Side-chain changes in a minibinder against a bacterial cupin domain

Binding a surface made largely of β-strands means covering nonpolar side chains while accommodating the charges and backbone groups around them. Here that surface belonged to the cupin type-2 domain of 1-methylthio-D-xylulose 5-phosphate methylsulfurylase from Rhodospirillum rubrum. All structures were modeled, and every effect on binding was predicted from them rather than measured.

Target sequence: YFEVGPGGHSTLERHQHAHGVMILKGRGHAMVGRAVSAVAPYDLVTIPGWSWHQFRAPADEALGFLCM

Starting 94-residue binder: SSMSAEEMAKAMVEQVKKIAEERPEDKEELEKAVKVLEKMKPDFVKVLEGGEEAAEEIKEEEEEVEVVVKDGVPIIKPGKELLEEVEKEMEEES

Backbone model:
């Protein structure tokens, strides 16, 4: 489980294995490859293997998520 | 040696339950997340296995989830009725 503080972001990374991500707290944006999508609580993001990904919190709210 | 989609989805349910135990201040919200995830799990597994093509099929077929595909990347969102059903179940358990 990860929390990104207000105005923060996760490390931009990629891994060989596919990931599933669930948004558990707050709202923000998910970057996957070239896609940037708004995310909200309980959203499920599927990340293909070797895809760049990063999560960003808005200036006024933390974003919490579970990445598998 | 990688996890199957079914194994990943099951593991995610168990991890959200663990987080709910570790974070008592967020427990009600995380228990809700478990119920939402359990309802969305079949569609989540389909998208994990079939990618964008599976997501587009669900988007046309399913009413309980909303699927947004942007630049080939699917996000599965709980629909309004699914959330209402989960909230009703939470009330019945309290």
């Amino acid at each position: 489980y990860f929390e990104v503080g207000p105005g923060g972001h996760s490390t931009l990374e990629r891994h060989q294995h596919a990931h599933g991500v669930m948004i558990l707290k707050g709202r923000g944006h998910a970057m996957v490859g070239r896609a940037v999508s708004a995310v909200a609580p309980y959203d499920l993001v599927t990340i293909p293997g070797w895809s760049w990904h990063q999560f960003r919190a808005p200036a006024d709210e933390a974003l919490g998520f579970l990445c598998m | 040696s990688s996890m199957s989609a079914e194994e990943m989805a099951k593991a995610m349910v168990e991890q959200v339950k663990k987080i709910a135990e570790e974070r008592p201040e967020d427990k009600e919200e995380l228990e809700k997340a478990v119920k939402v995830l359990e309802k969305m799990k079949p569609d989540f597994v389909k998208v994990l296995e079939g990618g964008e093509e599976a997501a587009e099929e669900i988007k046309e077929e399913e009413e309980e989830v909303e699927v947004v595909v942007k630049d080939g990347v699917p996000i599965i969102k709980p629909g309004k009725e699914l959330l209402e059903e989960v909230e009703k179940e939470m009330e019945e358990e309290s």

Binder helices 1 and 2 lay across target residues including M22, L24, Y42, L44 and M68, while binder strand 2 paired with the backbone of target L44. Each round mutated the working design, the best one up to that point, and only favored changes were carried forward.

In round 1, V16→I/E29→Q was neither favored nor disfavored by the calculation. In helix 1, I16 kept target L24 and reached L66. In helix 2, Q29 hydrogen-bonded to the target L24 backbone and rested on Y42, which glutamate had only grazed. Contacts lost by binder M8 and I19 may have offset these gains.

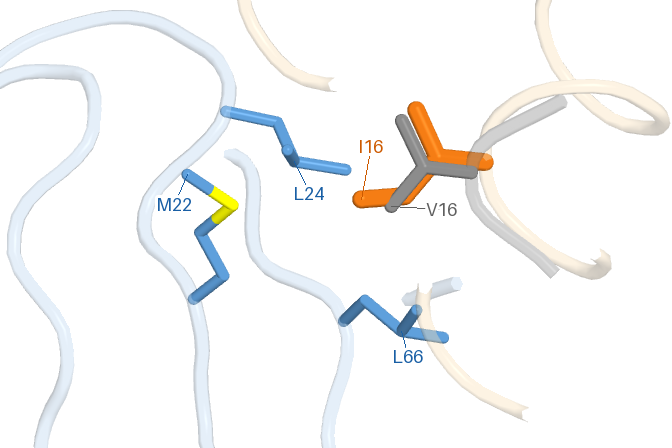
V16→I near target M22, L24 and L66, with the old side chain gray, the new one orange and target residues blue. Only one of the repeated predictions is pictured each time, with dashes for its possible hydrogen bonds; some don't hold up in repeat predictions, and the text doesn't count them.

Round 2, S2→H/L83→F, also made little difference. Loop position 2 still only brushed target H17. F83 in helix 4 settled against target Y42, but binder V36 lost that ring, suggesting an exchange of contacts with no net benefit.

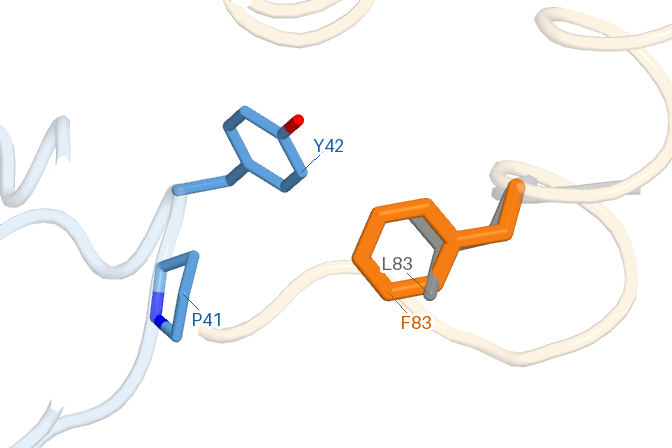
L83→F beside target P41 and Y42.

The calculation disfavored I19→Y/L83→V in round 3. In helix 1, I19 had touched target Y1 and L66, whereas tyrosine kept only Y1; V83 made no lasting contact. Binder R23 lost target Y1 and its salt bridge to E3, possibly displaced by the larger ring nearby.

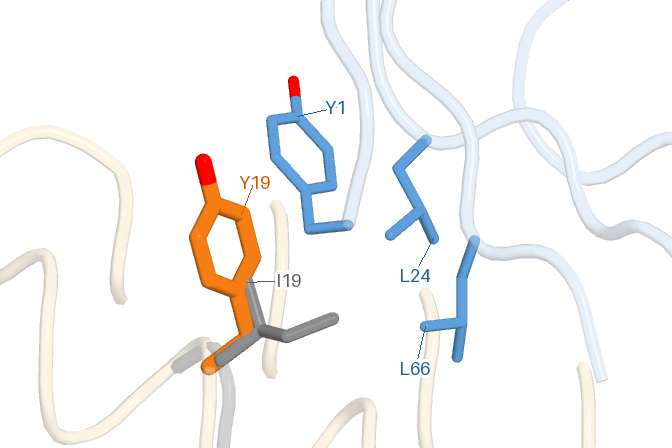
I19→Y with target Y1, L24 and L66.

In round 4, M12→E/K32→W was strongly disfavored. M12 in helix 1 had covered target G20, V21 and M68, but glutamate retained only M68. A charge on this nonpolar patch probably cost more than helix 2 recovered through a new hydrogen bond from W32 to target Y42.

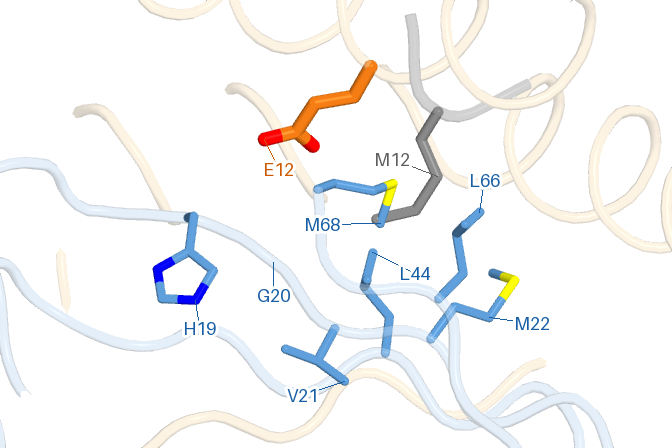
M12→E among target residues including G20, V21 and M68.

Round 5 introduced E29→H/D43→Y in helix 2, and the calculation was indifferent. Unlike glutamate, H29 hydrogen-bonded to target Y42 and the L24 backbone, while binder position 43 stayed off the interface. The extra bonds brought no evident advantage.

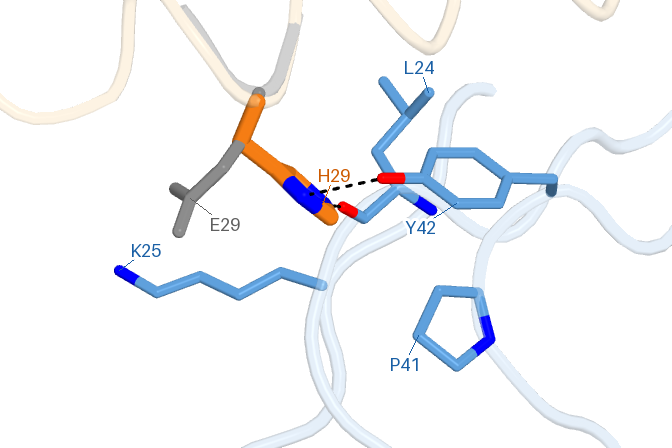
E29→H near target L24, K25 and Y42.

In round 6, E29→Q/A33→G was favored and became the working design. Q29 formed backbone-mediated hydrogen bonds with target L24 and Y42. Glycine gave up alanine's contact with target Y42, while binder V36 gained M22. Removing the methyl group may have let helix 2 sit more snugly. Q29 had brought no gain alongside I16, which pointed to glycine or the combination, but neither mutation was tested alone.

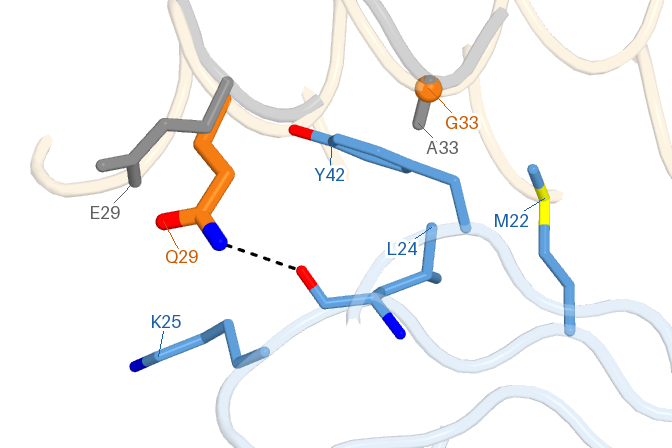
A33→G/E29→Q with target M22, L24, K25 and Y42.

Round 7, E62→D/K77→R, was slightly favored and carried forward. Like lysine, R77 in strand 2 formed a salt bridge with target D43 and a hydrogen bond to the A38 backbone. Binder loop residue 62 remained outside the interface, so the contacts did not explain the gain.

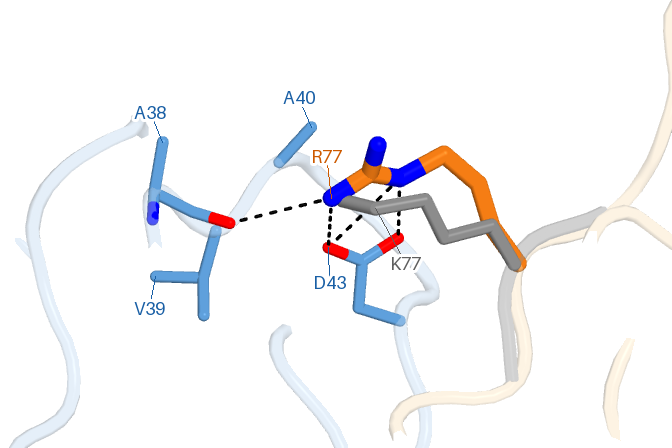
K77→R beside target A38 and D43.

The calculation showed no preference for Q15→E/R77→K in round 8. E15 in helix 1 lay on target L66 and M68 as glutamine had, and K77 preserved arginine's interactions. New contacts between binder S1 and target H17 yielded no apparent benefit.

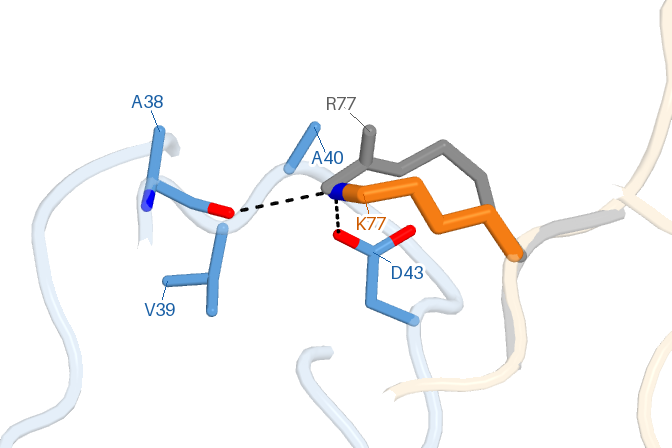
R77→K near target A38, V39, A40 and D43.

In round 9, L48→S/L83→Y was heavily disfavored. Serine in helix 2 lost leucine's contact with target T46, and binder M12 came away from target G20 and V21, although Y83 gained target Y42. The leucine may have helped position both helices, but its effect was not isolated.

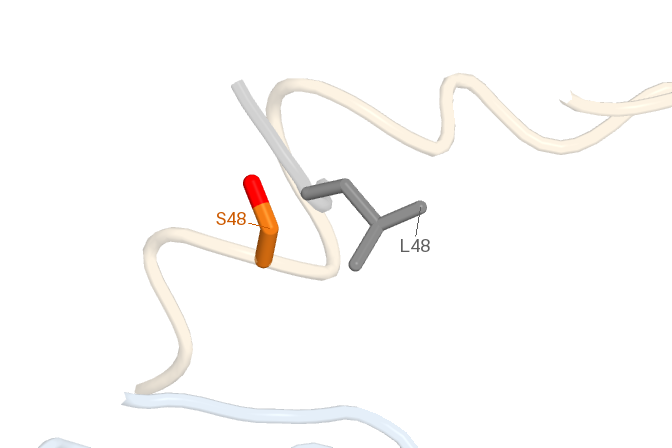
L48→S, with the old binder overlaid on the new pose and no target residue near enough to draw.

Round 10 brought M12→L/K70→L, which the calculation strongly disfavored. Branched L12 kept target L66 and M68 but missed G20, V21 and M22, all reached by the flexible methionine. In strand 1, L70 exchanged lysine's hydrogen bond to the target V36 backbone for contacts with A35 and S37. Either loss could have been responsible.

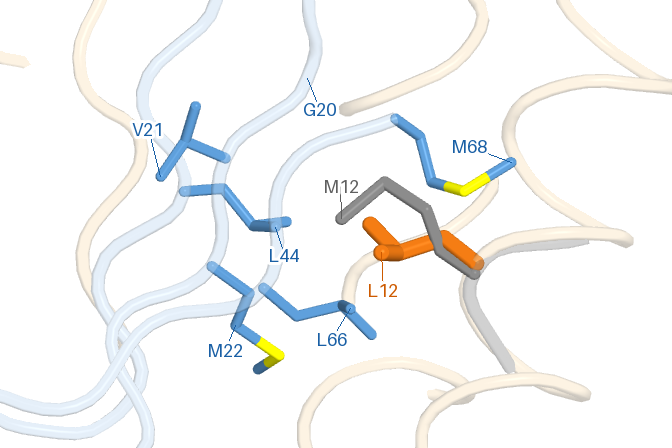
M12→L among target G20, V21, M22, L44, L66 and M68.

A11→F/P74→H was disfavored by a wide margin in round 11. Both positions had been at the fringe of the interface; now F11 in helix 1 leaned on target M68, and H74 in strand 2 hydrogen-bonded to target T46. However, binder M12, Q15 and F44 each lost contact area, suggesting that the added bulk disturbed the existing fit.

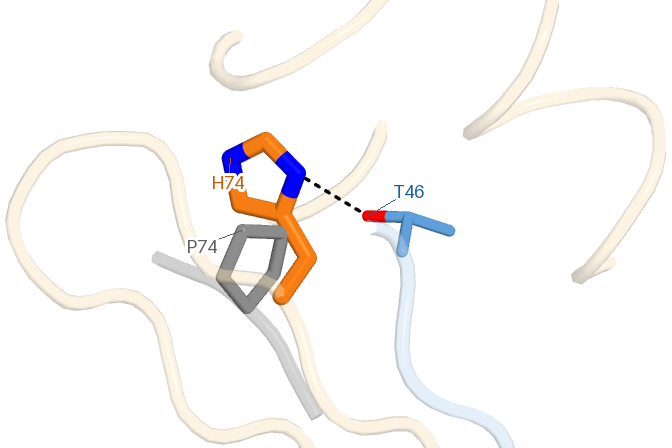
P74→H beside target T46.

Round 12, Q15→E/I19→V/R77→K, came out level with the working design. The smaller V19 still reached target Y1, and the other two positions kept their partners, consistent with conservative replacements.

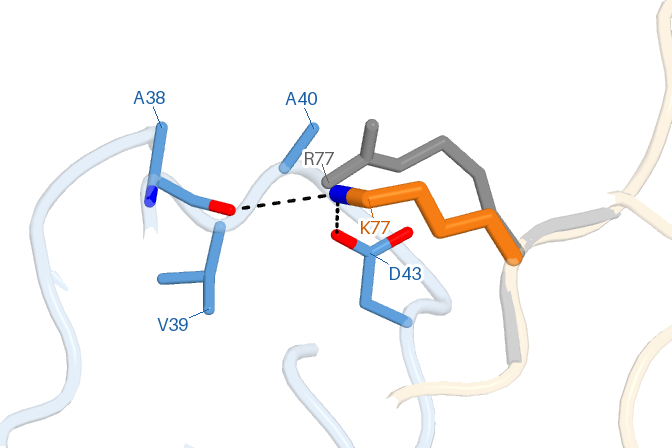
R77→K with target A38 and D43.

In round 13, the calculation slightly favored Q15→E/V16→I, and both were retained. Isoleucine's extra carbon extended its reach from target L24 to L66, while E15 kept L66 but lost M68. Fuller nonpolar coverage was a plausible cause, although each mutation had earlier appeared in neutral combinations.

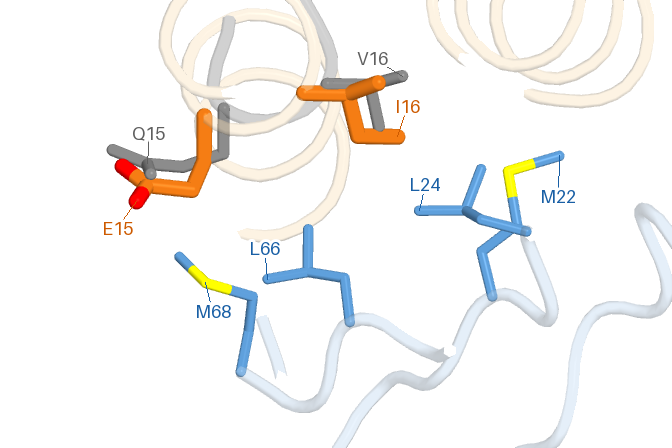
V16→I/Q15→E near target M22, L24, L66 and M68.

Round 14, R23→W/G33→W, was strongly disfavored. In the loop between the helices, W23 lost arginine's salt bridge to target E3. Where glycine had hardly made contact, W33 spread over target M22, I23, L24, Y42 and L44, yet binder M12 lost target V21 and L66. The large ring may have wedged the helices out of position.

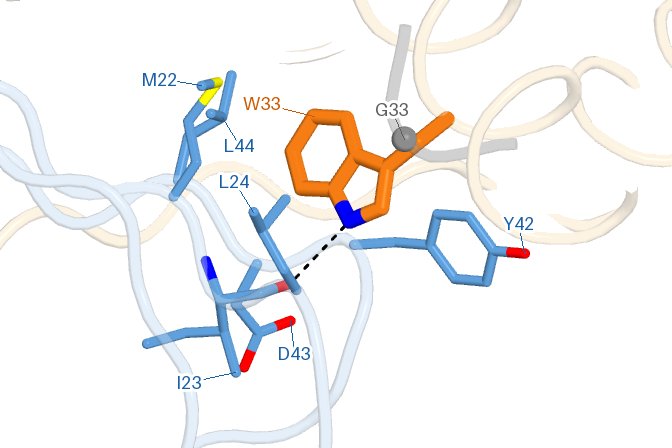
G33→W among target M22, I23, L24, Y42 and L44.

The calculation also heavily disfavored G33→S/M40→I in round 15. S33 pressed against target M22 and Y42, and I40, further along helix 2, kept methionine's contact with target L44. Binder M8, M12 and R23 lost contacts. Even a small side chain at position 33 may have crowded the site, though branching at position 40 could also have mattered.

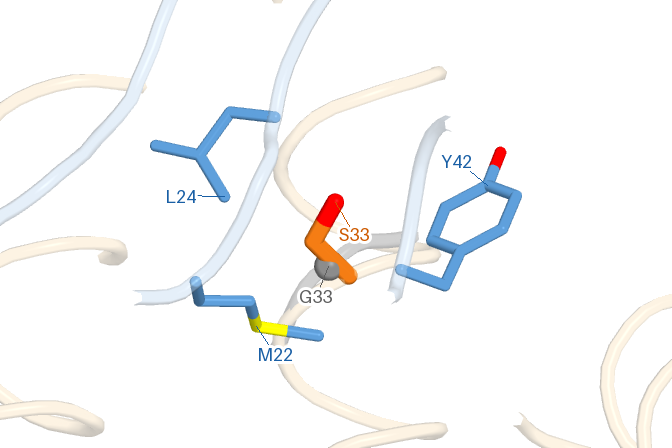
G33→S beside target M22, L24 and Y42.

In round 16, F44→Q/L48→H/P78→Y was sharply disfavored. F44 in helix 2 had spanned target G20, L44 and T46, whereas glutamine held none of them. H48 still met target T46, but Y78 in strand 2 largely lost proline's contact with target Y42. Reduced nonpolar burial probably contributed.

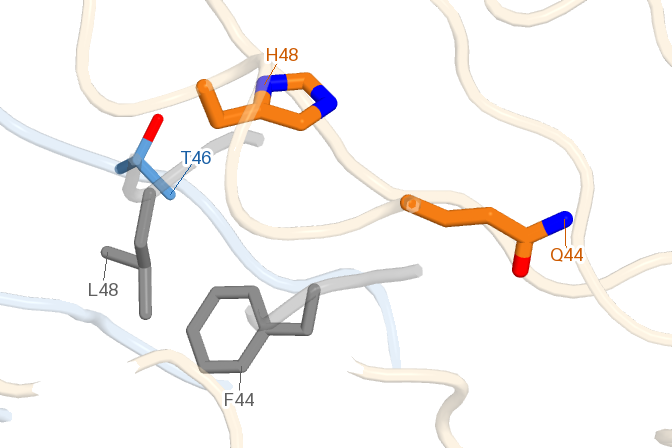
F44→Q/L48→H near target T46, with the old binder overlaid on the new pose.

Round 17, I19→V/E64→T/V69→I, was slightly favored and entered the working design. V19 touched target Y1 as isoleucine had, while loop residue T64 and strand 1 residue I69 stayed clear of the target. The contacts offered no explanation.

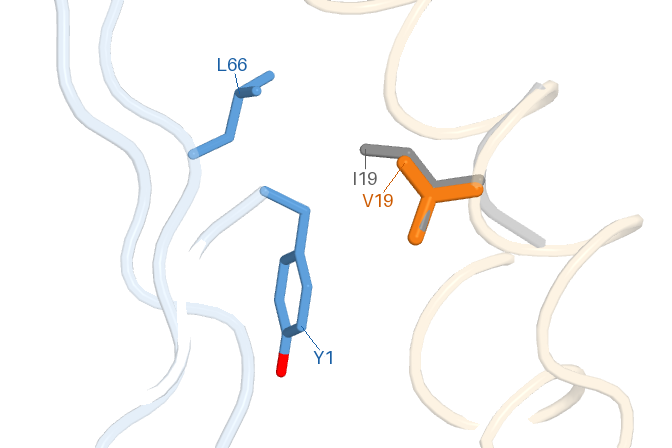
I19→V with target Y1 and L66.

In round 18, the calculation strongly disfavored V19→W/K70→V. Despite its size, W19 found no partner beyond target Y1. V70 lost the hydrogen bond to the target V36 backbone and shifted to A35 and S37. These changes echoed rounds 3 and 10, but their contributions could not be separated.

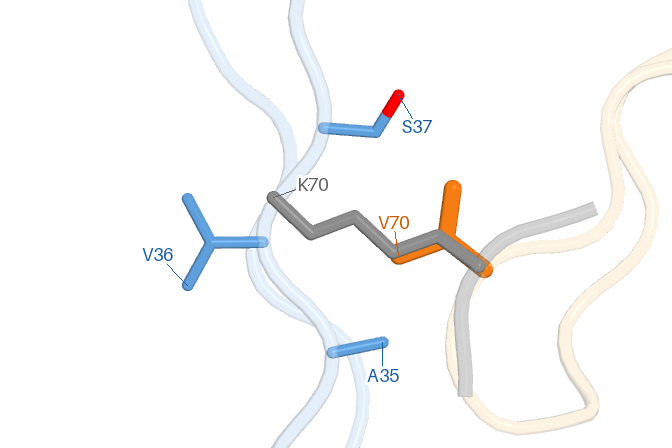
K70→V beside target A35, V36 and S37.

R23→K/L37→V was disfavored in round 19. K23 kept the positive charge and the contact with target Y1, but not the salt bridge to E3. In helix 2, V37 retained target M22 and lost L44. Both replacements may have lacked the necessary reach.

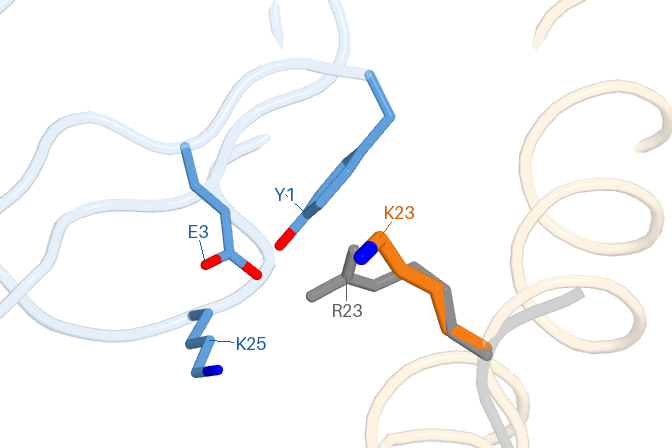
R23→K near target Y1, E3 and K25.

The best design overall was the one from round 17, which carried Q15→E/V16→I/I19→V/E29→Q/A33→G/E62→D/E64→T/V69→I/K77→R. The calculation strongly favored it over the start, and its interface was predicted with confidence.

Final sequence: SSMSAEEMAKAMVEEIKKVAEERPEDKEQLEKGVKVLEKMKPDFVKVLEGGEEAAEEIKEEDETVEVVIKDGVPIIRPGKELLEEVEKEMEEES

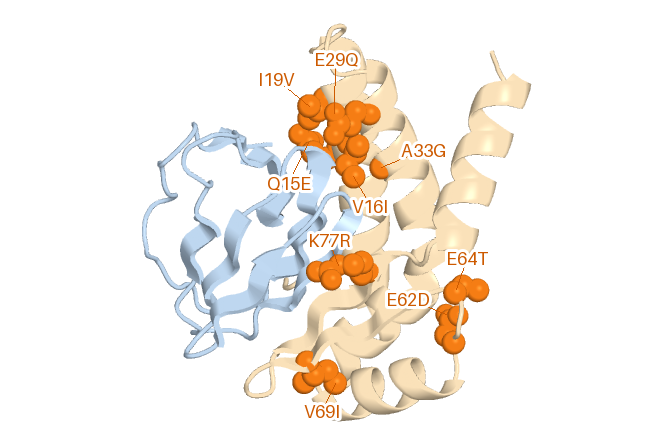
The final complex, with the target pale blue, the binder pale orange and side chains that differ from the start as orange spheres.

For this target, the predictions favored a close-fitting nonpolar face: flexible binder M12 over target G20, V21 and M68, aliphatic I16 and L37 over target L24 and M22 respectively, and aromatic F44 with L48 around target T46. They preferred glycine at binder position 33 together with a hydrogen-bonding glutamine at 29, and accepted valine or isoleucine at 19. Around that face, favored designs kept long basic side chains, with R23 reaching target E3, K70 the target V36 backbone, and arginine or lysine at 77 reaching target D43. They also kept the backbone pairing of binder I76 with target L44.

The predictions disfavored combinations that put polar residues at binder positions 12, 44 or 48, placed large rings at 11, 19 or 33, shortened the reach of 12, 23 or 37, or made 70 nonpolar. Because mutations came in groups, these assignments remained inferences. New local contacts generally did not compensate for disturbing the broader fit of the two helices.